User: The target is a chorismate mutase domain-containing protein from Streptococcus.

Target sequence: MGLETIRQDINAVDRQLIALLEKRMVLVDQVAAYKQIHDVPVLDQEREAEVLRSVSQQIRHKAFEPAILELFKTIMAVSRRYQTEQIAVGSNDDEAY

Starting minibinder: SSADEEEKRFYRRVAPQIQRRAERVARRLRRAIRERDPRAERFLRAAQQLLRLLEFVLRTLEELGIDMPDLRRFIRRLRREIEELERELRR

Modelled complex:
């Protein structure tokens, strides 16, 4: 298998990943709008810890776990920043979805 | 093809959810302006965010070959309403 074939496979996977991330951000936008109206904080540390435990449990090839967990931590951190930027007033944090 | 169908189902499902949220937010914004509630600015931002989200959803559905005339009409009405409410807030 040549390098170009691997790159084509990665590109195909990346297209699916982008589509999933956009869908996730649509849901994050809805959460942000909800929190803005109801004065709910962006961060909930317990819920984010629960999400990471669930991600860890779902990873089948454990050699990938450190990388995938780091990606999910980043996804949630970026989602929180996005929600905070959409919300006009700083308040107690609540967890992003 | 299977990925396309799943994508169509997702955006078709979330569109009415976002519409209902936008309607609720617009009503709350109108009330907040009338009552001089300090949260009016936050409600305006939420309404604008939901409008942009609906525009994205419509564009995505159209790119997937799905015509959504009711959603398009709703977006046009919502845009006009938000613009009117923003002018009222700024008075």
């Amino acid at each position: 298998m040549g390098l170009e074939t691997i790159r084509q496979d990665i590109n195909a996977v990346d297209r699916q990943l982008i589509a999933l991330l956009e869908k996730r951000m649509v849901l994050v936008d809805q959460v942000a709008a909800y929190k803005q109206i109801h004065d709910v904080p962006v961060l909930d540390q317990e819920r984010e810890a629960e999400v990471l435990r669930s991600v860890s449990q779902q990873i089948r090839h454990k050699a990938f776990e450190p990388a995938i967990l780091e990606l999910f931590k980043t996804i949630m951190a970026v989602s929180r920043r996005y929600q905070t930027e959409q919300i006009a007033v700083g308040s107690n944090d609540d967890e992003a979805y | 093809s299977s990925a396309d169908e799943e994508e169509k189902r997702f955006y078709r499902r979330v569109a009415p959810q976002i519409q209902r949220r936008a309607e609720r937010v617009a009503r709350r914004l109108r009330r907040a302006i009338r009552e001089r509630d300090p949260r009016a600015e936050r409600f305006l931002r939420a309404a604008q965010q939901l409008l942009r989200l609906l525009e994205f959803v419509l564009r995505t559905l159209e790119e997937l070959g799905i015509d959504m005339p009711d959603l398009r009409r709703f977006i046009r009405r919502l845009r006009r309403e938000i613009e009117e409410l923003e002018r009222e807030l700024r008075r």

Expert: Every structure and binding effect discussed here is computed, not measured in a laboratory.

User: What do the binder mutations p.Glu6Arg, p.Tyr11Phe and p.Ala46Gly do?

Expert: The original residues have no reliable contacts, because the starting binder cannot be placed confidently. The variant is predicted to be neutral, and its placement is equally uncertain.

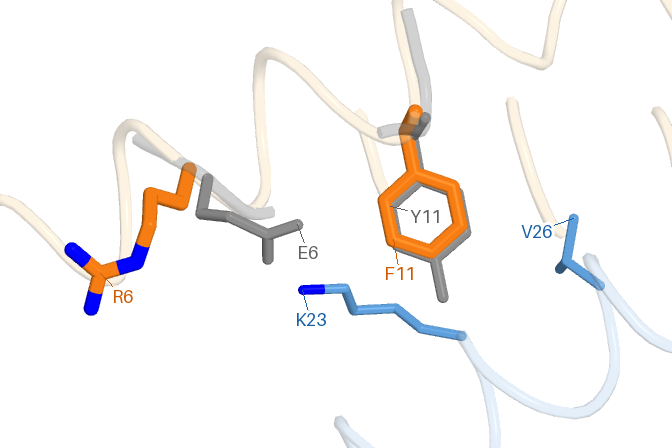
p.Tyr11Phe and p.Glu6Arg near target Lys23 and Val26, with the old binder laid onto the new pose (old side chains gray, new orange, target blue). These views use one predicted model apiece and draw its polar contacts as dashes; the discussion ignores those that don't recur across predictions.

User: And p.Arg42Val with p.Gln49Trp, in helix 2?

Expert: Neither original residue has a known partner. Predicted binding is about unchanged, still without a dependable pose, so the starting design remains the parent sequence.

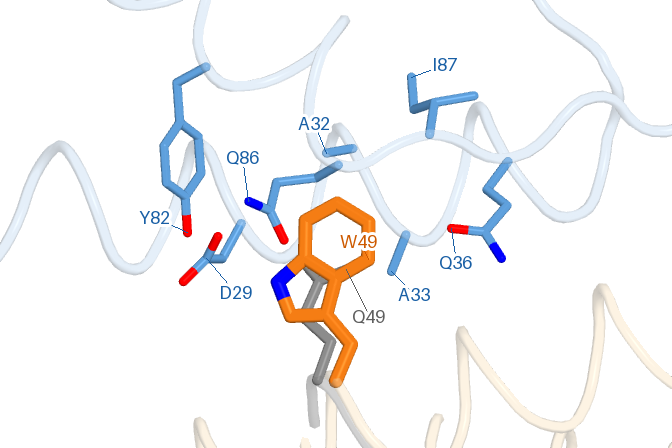
p.Gln49Trp near target Asp29, Ala33 and Gln86.

User: What about p.Val25Ala, p.Arg28Lys and p.Gln49Ile, also without established contacts?

Expert: This variant is favored by the calculation and becomes the parent sequence. A pose emerges: Ile49 rests against target Asp29 and Gln86, while Lys28 meets target Ile37 and Ala25 grazes it. Added nonpolar contact may help, though no mutation is isolated.

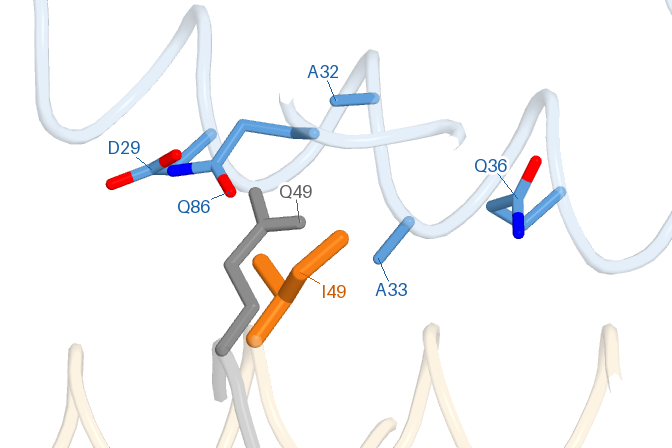
p.Gln49Ile near target Asp29 and Gln86.

User: How do p.Glu6Lys, p.Glu7Trp and p.Arg42Asp fare?

Expert: Glu6 brushes target Lys23 and Glu7 lies against it; Arg42 touches target Asp39 and hydrogen-bonds to the target's Gln36 backbone. The variant is expected to be a much weaker binder, with no reliable pose. Both charge reversals could bring like charges together.

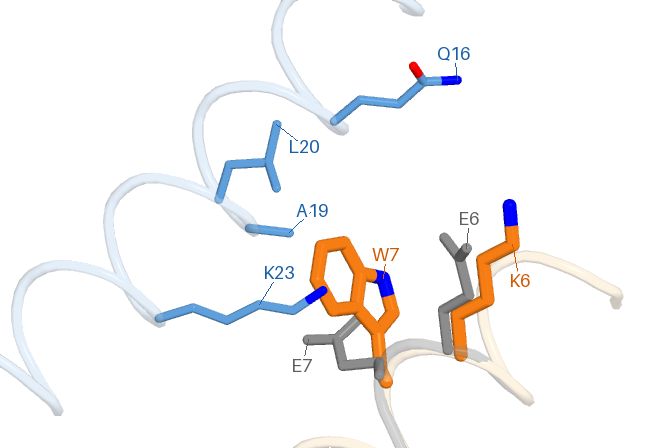
p.Glu7Trp and p.Glu6Lys near target Ala19 and Lys23, laid onto the parent's pose.

User: Ala25, Lys28 and Phe43 all reach target Ile37. What follows from p.Ala25Val, p.Lys28Arg and p.Phe43Tyr?

Expert: They come out behind in the prediction. Val25 and Arg28 contact that isoleucine, but Tyr43 only skims it, and binder Arg42 loses its backbone hydrogen bond. The added hydroxyl may suit this nonpolar spot poorly.

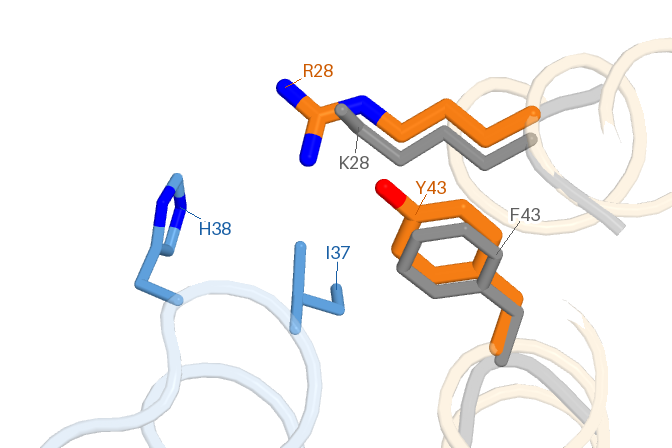
p.Lys28Arg and p.Phe43Tyr near target Ile37 and His38.

User: Consider p.Glu7Arg and p.Ile49Leu, where the old residues touch target Lys23, and Asp29 and Gln86, respectively.

Expert: The pair is strongly disfavored by the calculation, and the pose becomes uncertain. Arginine may repel the target lysine, or leucine's different branching may fit badly.

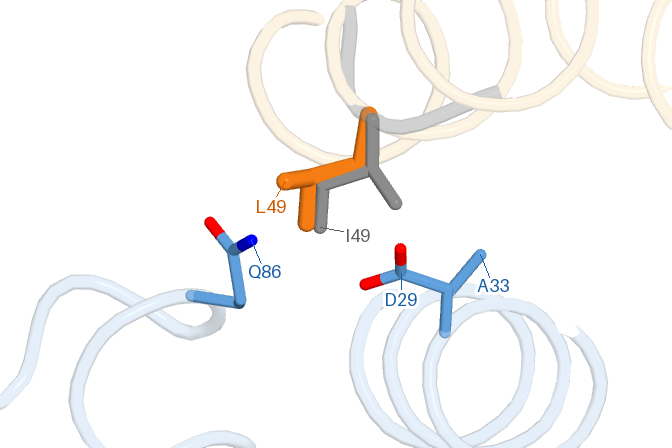
p.Ile49Leu near target Asp29 and Gln86, laid onto the parent's pose.

User: What about p.Arg21Leu and p.Arg24Glu? Arg21 hydrogen-bonds to target Gln30, and Arg24 has no steady partner.

Expert: They are predicted to strengthen binding greatly, and both enter the parent sequence. Leu21 nestles against target Tyr34 and Ile37, while Glu24 touches Ile37 and hydrogen-bonds to target His38. Binder Ala25 also settles onto that isoleucine. The pair plausibly covers a hydrophobic patch and secures its polar edge.

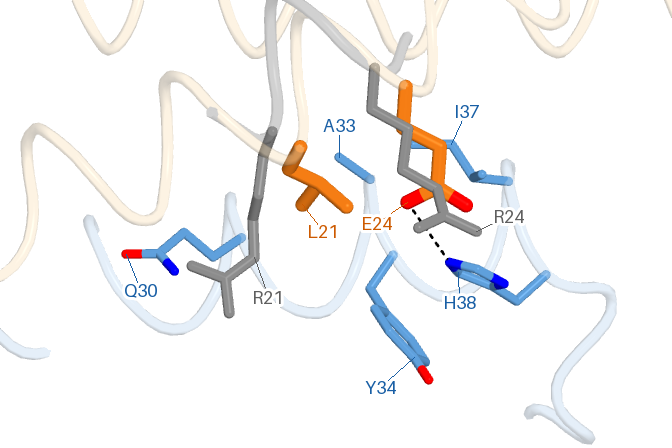
p.Arg21Leu and p.Arg24Glu near target Tyr34, Ile37 and His38.

User: Arg45 leans on target Ile87, and Leu50 on target Ala33. What happens with p.Arg45His and p.Leu50Lys?

Expert: Predicted binding weakens sharply, leaving no trustworthy pose. Burying lysine's charge against alanine could be costly, and histidine lacks arginine's reach.

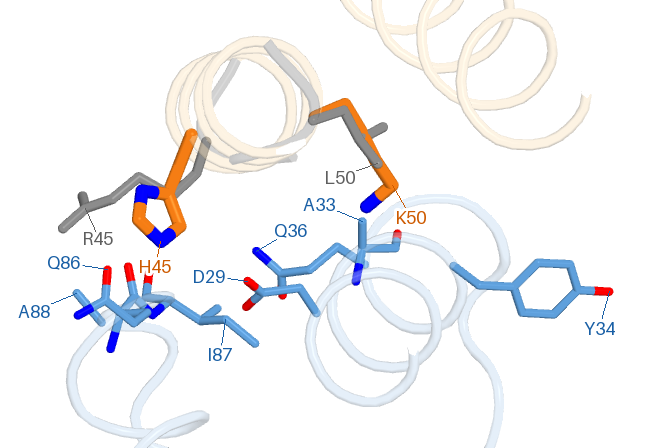
p.Arg45His and p.Leu50Lys near target Ala33 and Ile87, laid onto the parent's pose.

User: And p.Glu6Phe, p.Ile18Trp and p.Leu53Ala?

Expert: On the target, Glu6 grazes Lys23, Ile18 contacts Gln30, and Leu53 covers Val26 and Asp29. The variant comes out far behind in the prediction. Phe6 meets target Lys23, and Trp18 reaches target Val26 and hydrogen-bonds to Gln30, but Ala53 has no steady partner and binder Phe10 leaves Val26. Tryptophan's bulk may displace neighboring contacts.

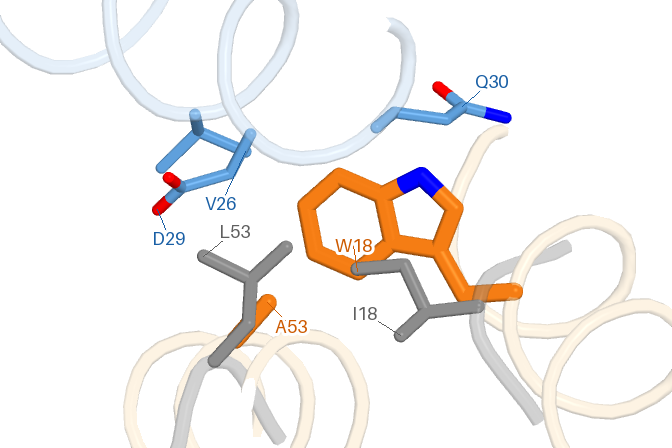
p.Ile18Trp and p.Leu53Ala near target Val26, Asp29 and Gln30.

User: What if p.Leu53Ala accompanies p.Glu7Thr and p.Ile49Gln?

Expert: Glu7 now skims target Ala19 and Lys23, while Ile49 and Leu53 share target Asp29. The combination is predicted to be neutral and is not kept. Thr7 hydrogen-bonds to target Lys23 and Gln49 to Asp29, which Ala53 just brushes. These bonds may offset lost packing, including binder Ala46 against target Ile37.

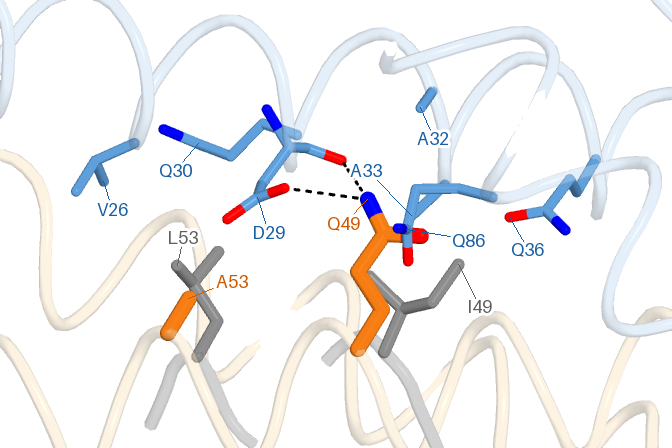
p.Ile49Gln and p.Leu53Ala near target Val26 and Asp29.

User: How about p.Glu7Thr with p.Arg12Lys and p.Lys28Leu? Glu7 grazes the target as before, Arg12 has no steady partner, and Lys28 touches target Ile37.

Expert: Predicted binding hardly moves, so the parent sequence stays. Thr7 again bonds to target Lys23, Lys12 remains free, and Leu28 keeps the isoleucine contact, suggesting that lysine's hydrocarbon stem already suffices.

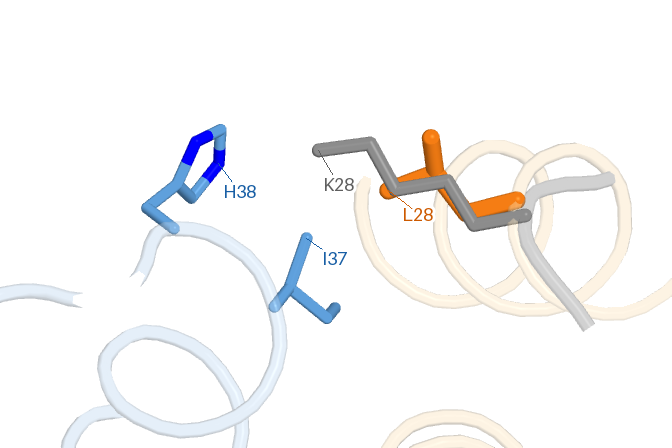
p.Lys28Leu near target Ile37 and His38.

User: What do p.Phe10Leu and p.Leu53Phe do?

Expert: Phe10 spans target Lys23, Val26 and Leu27; Leu53 contacts target Val26 and Asp29. The pair is predicted to be highly deleterious, with no dependable placement. Leu10 may cover too little surface, or Phe53 may crowd the target helix.

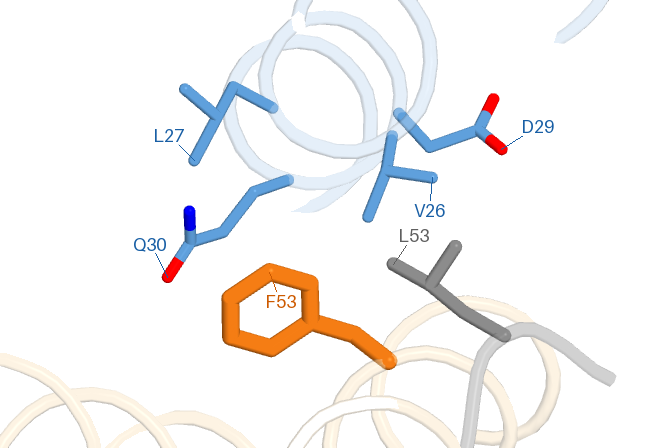
p.Leu53Phe near target Val26 and Asp29.

User: Tyr11 rests on target Lys23, and Glu24 engages target Ile37 and His38. What of p.Tyr11Arg with p.Glu24Gly?

Expert: A much weaker binder is expected. Arg11 only brushes target Glu22, and Gly24 loses both partners. Glycine also tends to destabilize helices, which may add to the cost.

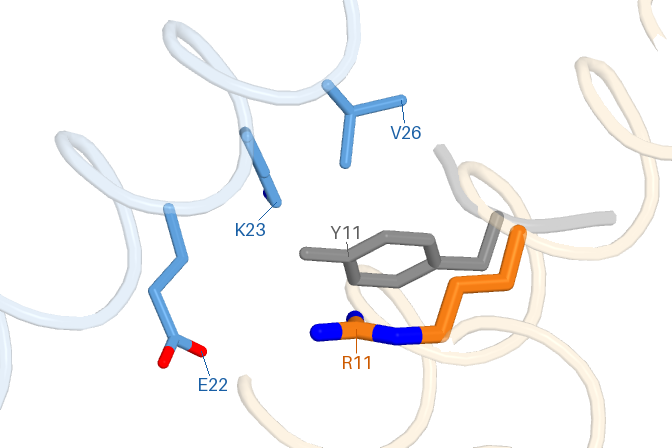
p.Tyr11Arg near target Glu22 and Lys23.

User: And p.Leu21Phe, p.Ala25Leu and p.Leu53Phe?

Expert: Leu21 and Ala25 share target Ile37, Leu21 also meets target Tyr34, and Leu53 lies on target Val26 and Asp29. The calculation strongly disfavors the variant and cannot place it confidently. Three larger side chains probably overfill the interface.

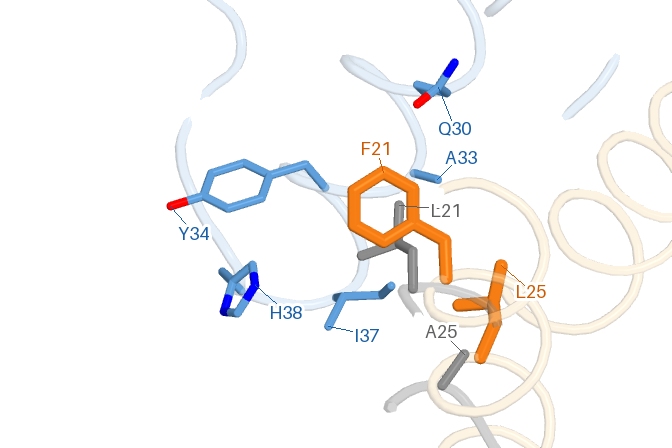
p.Leu21Phe and p.Ala25Leu near target Tyr34 and Ile37.

User: Ala3 has no steady partner, and Leu53 still covers target Val26 and Asp29. What about p.Ala3Gln with p.Leu53Ala?

Expert: This pair comes out ahead in the prediction and joins the parent sequence. Gln3 reaches target Gln16, and Ala53 retains Asp29. Binder Leu50 gains target Gln30 and binder Arg52 hydrogen-bonds to target Gln86, although binder Phe10 leaves target Val26 and binder Glu7 nears the like-charged target Glu22. Alanine may let helix 2 settle closer, but its earlier results suggest any benefit depends on context.

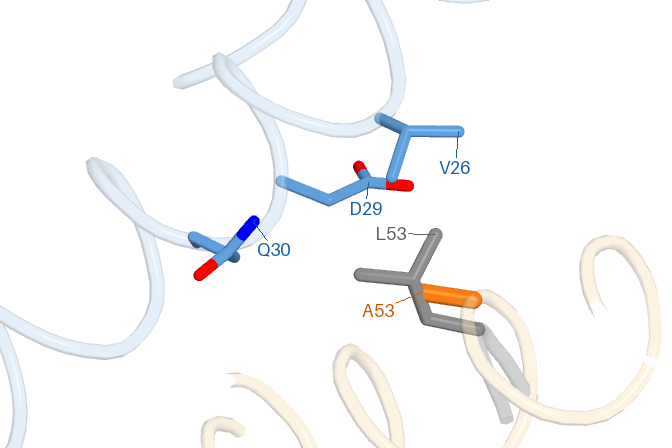
p.Leu53Ala near target Val26, Asp29 and Gln30.

User: How do p.Val14Phe, p.Glu41Met and p.Arg42Ala compare?

Expert: Val14 skims target Leu27 and Gln30, Glu41 is free, and Arg42 bonds to the target's Gln36 backbone and forms a salt bridge with its Asp39. The mutations are predicted to weaken binding. Phe14 gains packing on target Val26 and Leu27, Met41 stays free, and Ala42 merely grazes target Gln36. Losing arginine's bonds likely outweighs the gain.

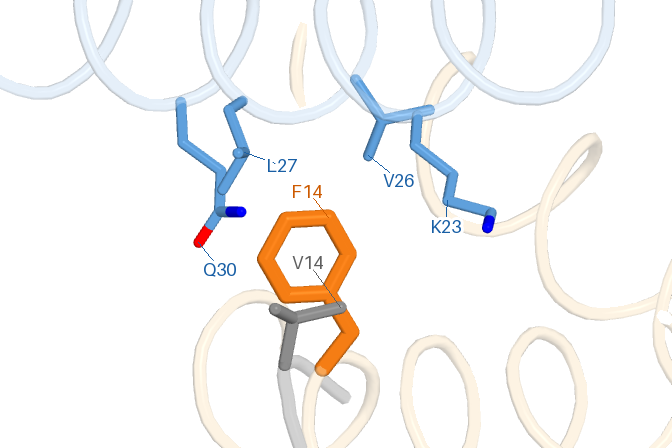
p.Val14Phe near target Val26 and Leu27.

User: Phe10 covers target Lys23 and Leu27, and Ile18 meets target Gln30. What happens with p.Phe10Val and p.Ile18Gly?

Expert: They fall far behind in the prediction. Val10 keeps only the lysine, Gly18 scarcely reaches the glutamine, and binder Leu21 leaves target Ile37. New polar contacts elsewhere apparently cannot replace that packing.

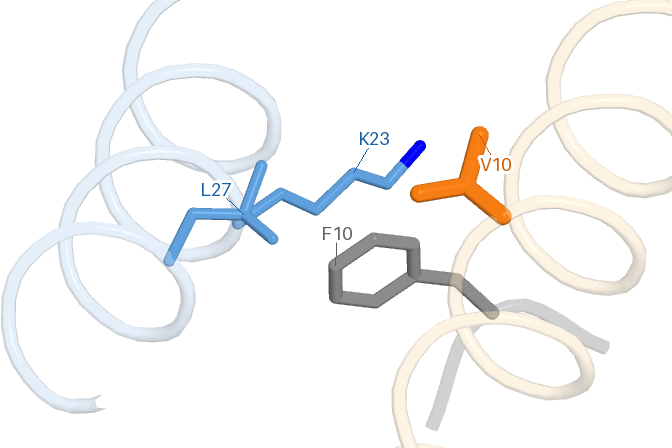
p.Phe10Val near target Lys23 and Leu27.

User: And p.Phe43His with p.Ala46Gln? Both old residues touch target Ile37, and Ala46 also meets target Ala33.

Expert: The prediction is strongly deleterious. His43 brushes target Gln36, and Gln46 contacts target Ala33 and Gln36. Both abandon the isoleucine, and binder Arg42 loses its salt bridge, suggesting that polar replacements suit this patch poorly.

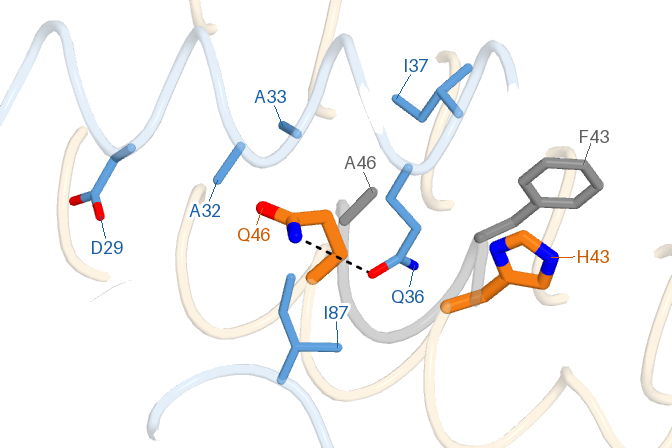
p.Ala46Gln and p.Phe43His near target Ala33, Gln36 and Ile37.

User: What about p.Phe10Met and p.Arg45Met, replacing residues on target Lys23 and Leu27, and on Ile87, respectively?

Expert: Binding is expected to be much weaker. Both methionines keep those partners, Met45 adds target Gly90, and binder Arg52 loses its hydrogen bond to target Gln86. These contacts do not readily explain so large a drop.

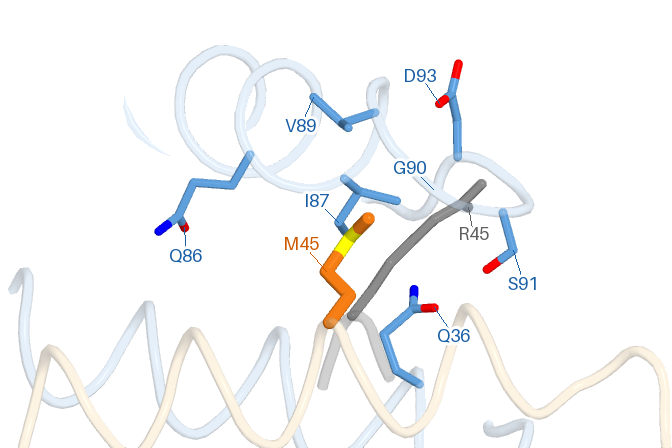
p.Arg45Met near target Ile87 and Gly90.

User: Which design is best overall, and what does this target want?

Expert: The best carries p.Ala3Gln, p.Arg21Leu, p.Arg24Glu, p.Val25Ala, p.Arg28Lys, p.Gln49Ile and p.Leu53Ala. It has a confident modelled interface and is predicted to bind far better than the start.

Final sequence: SSQDEEEKRFYRRVAPQIQRLAEEAARKLRRAIRERDPRAERFLRAAQILLRALEFVLRTLEELGIDMPDLRRFIRRLRREIEELERELRR

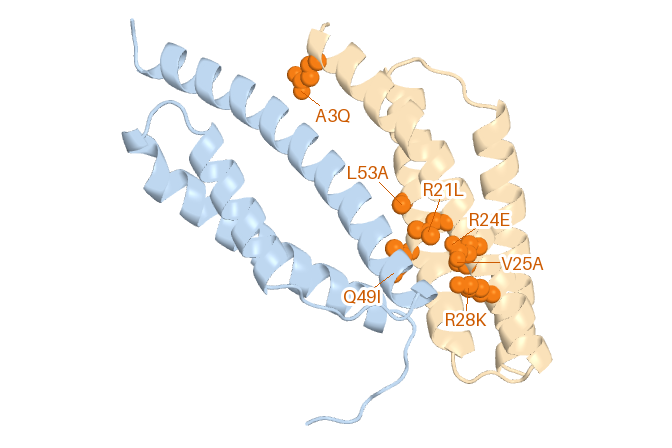
The final complex, with the target pale blue, the binder pale orange and mutated side chains as orange spheres.

The predictions favor a snug, mostly nonpolar cover for target Ile37, supplied by binder Leu21, Ala25, Phe43, Ala46 and the stem of Lys28. Polar anchors border it: binder Glu24 to target His38, and binder Arg42 to target Gln36 and Asp39.

Further along, they favor aromatic binder Phe10 and Tyr11 around target Lys23, aliphatic Ile18 and Leu50 at target Gln30, and Ile49 with a small Ala53 at target Asp29. Binder Arg45 and Arg52 supply long side chains that reach target Ile87 and Gln86.

Since mutations always come in groups, individual blame is uncertain. Still, the predictions argue against aromatic bulk at binder positions 18, 21 and 53, glycine at 18 or 24, polar replacements at 43, 46 and 50, added positive charge near target Lys23, and giving up binder Phe10, Arg42 or Arg45.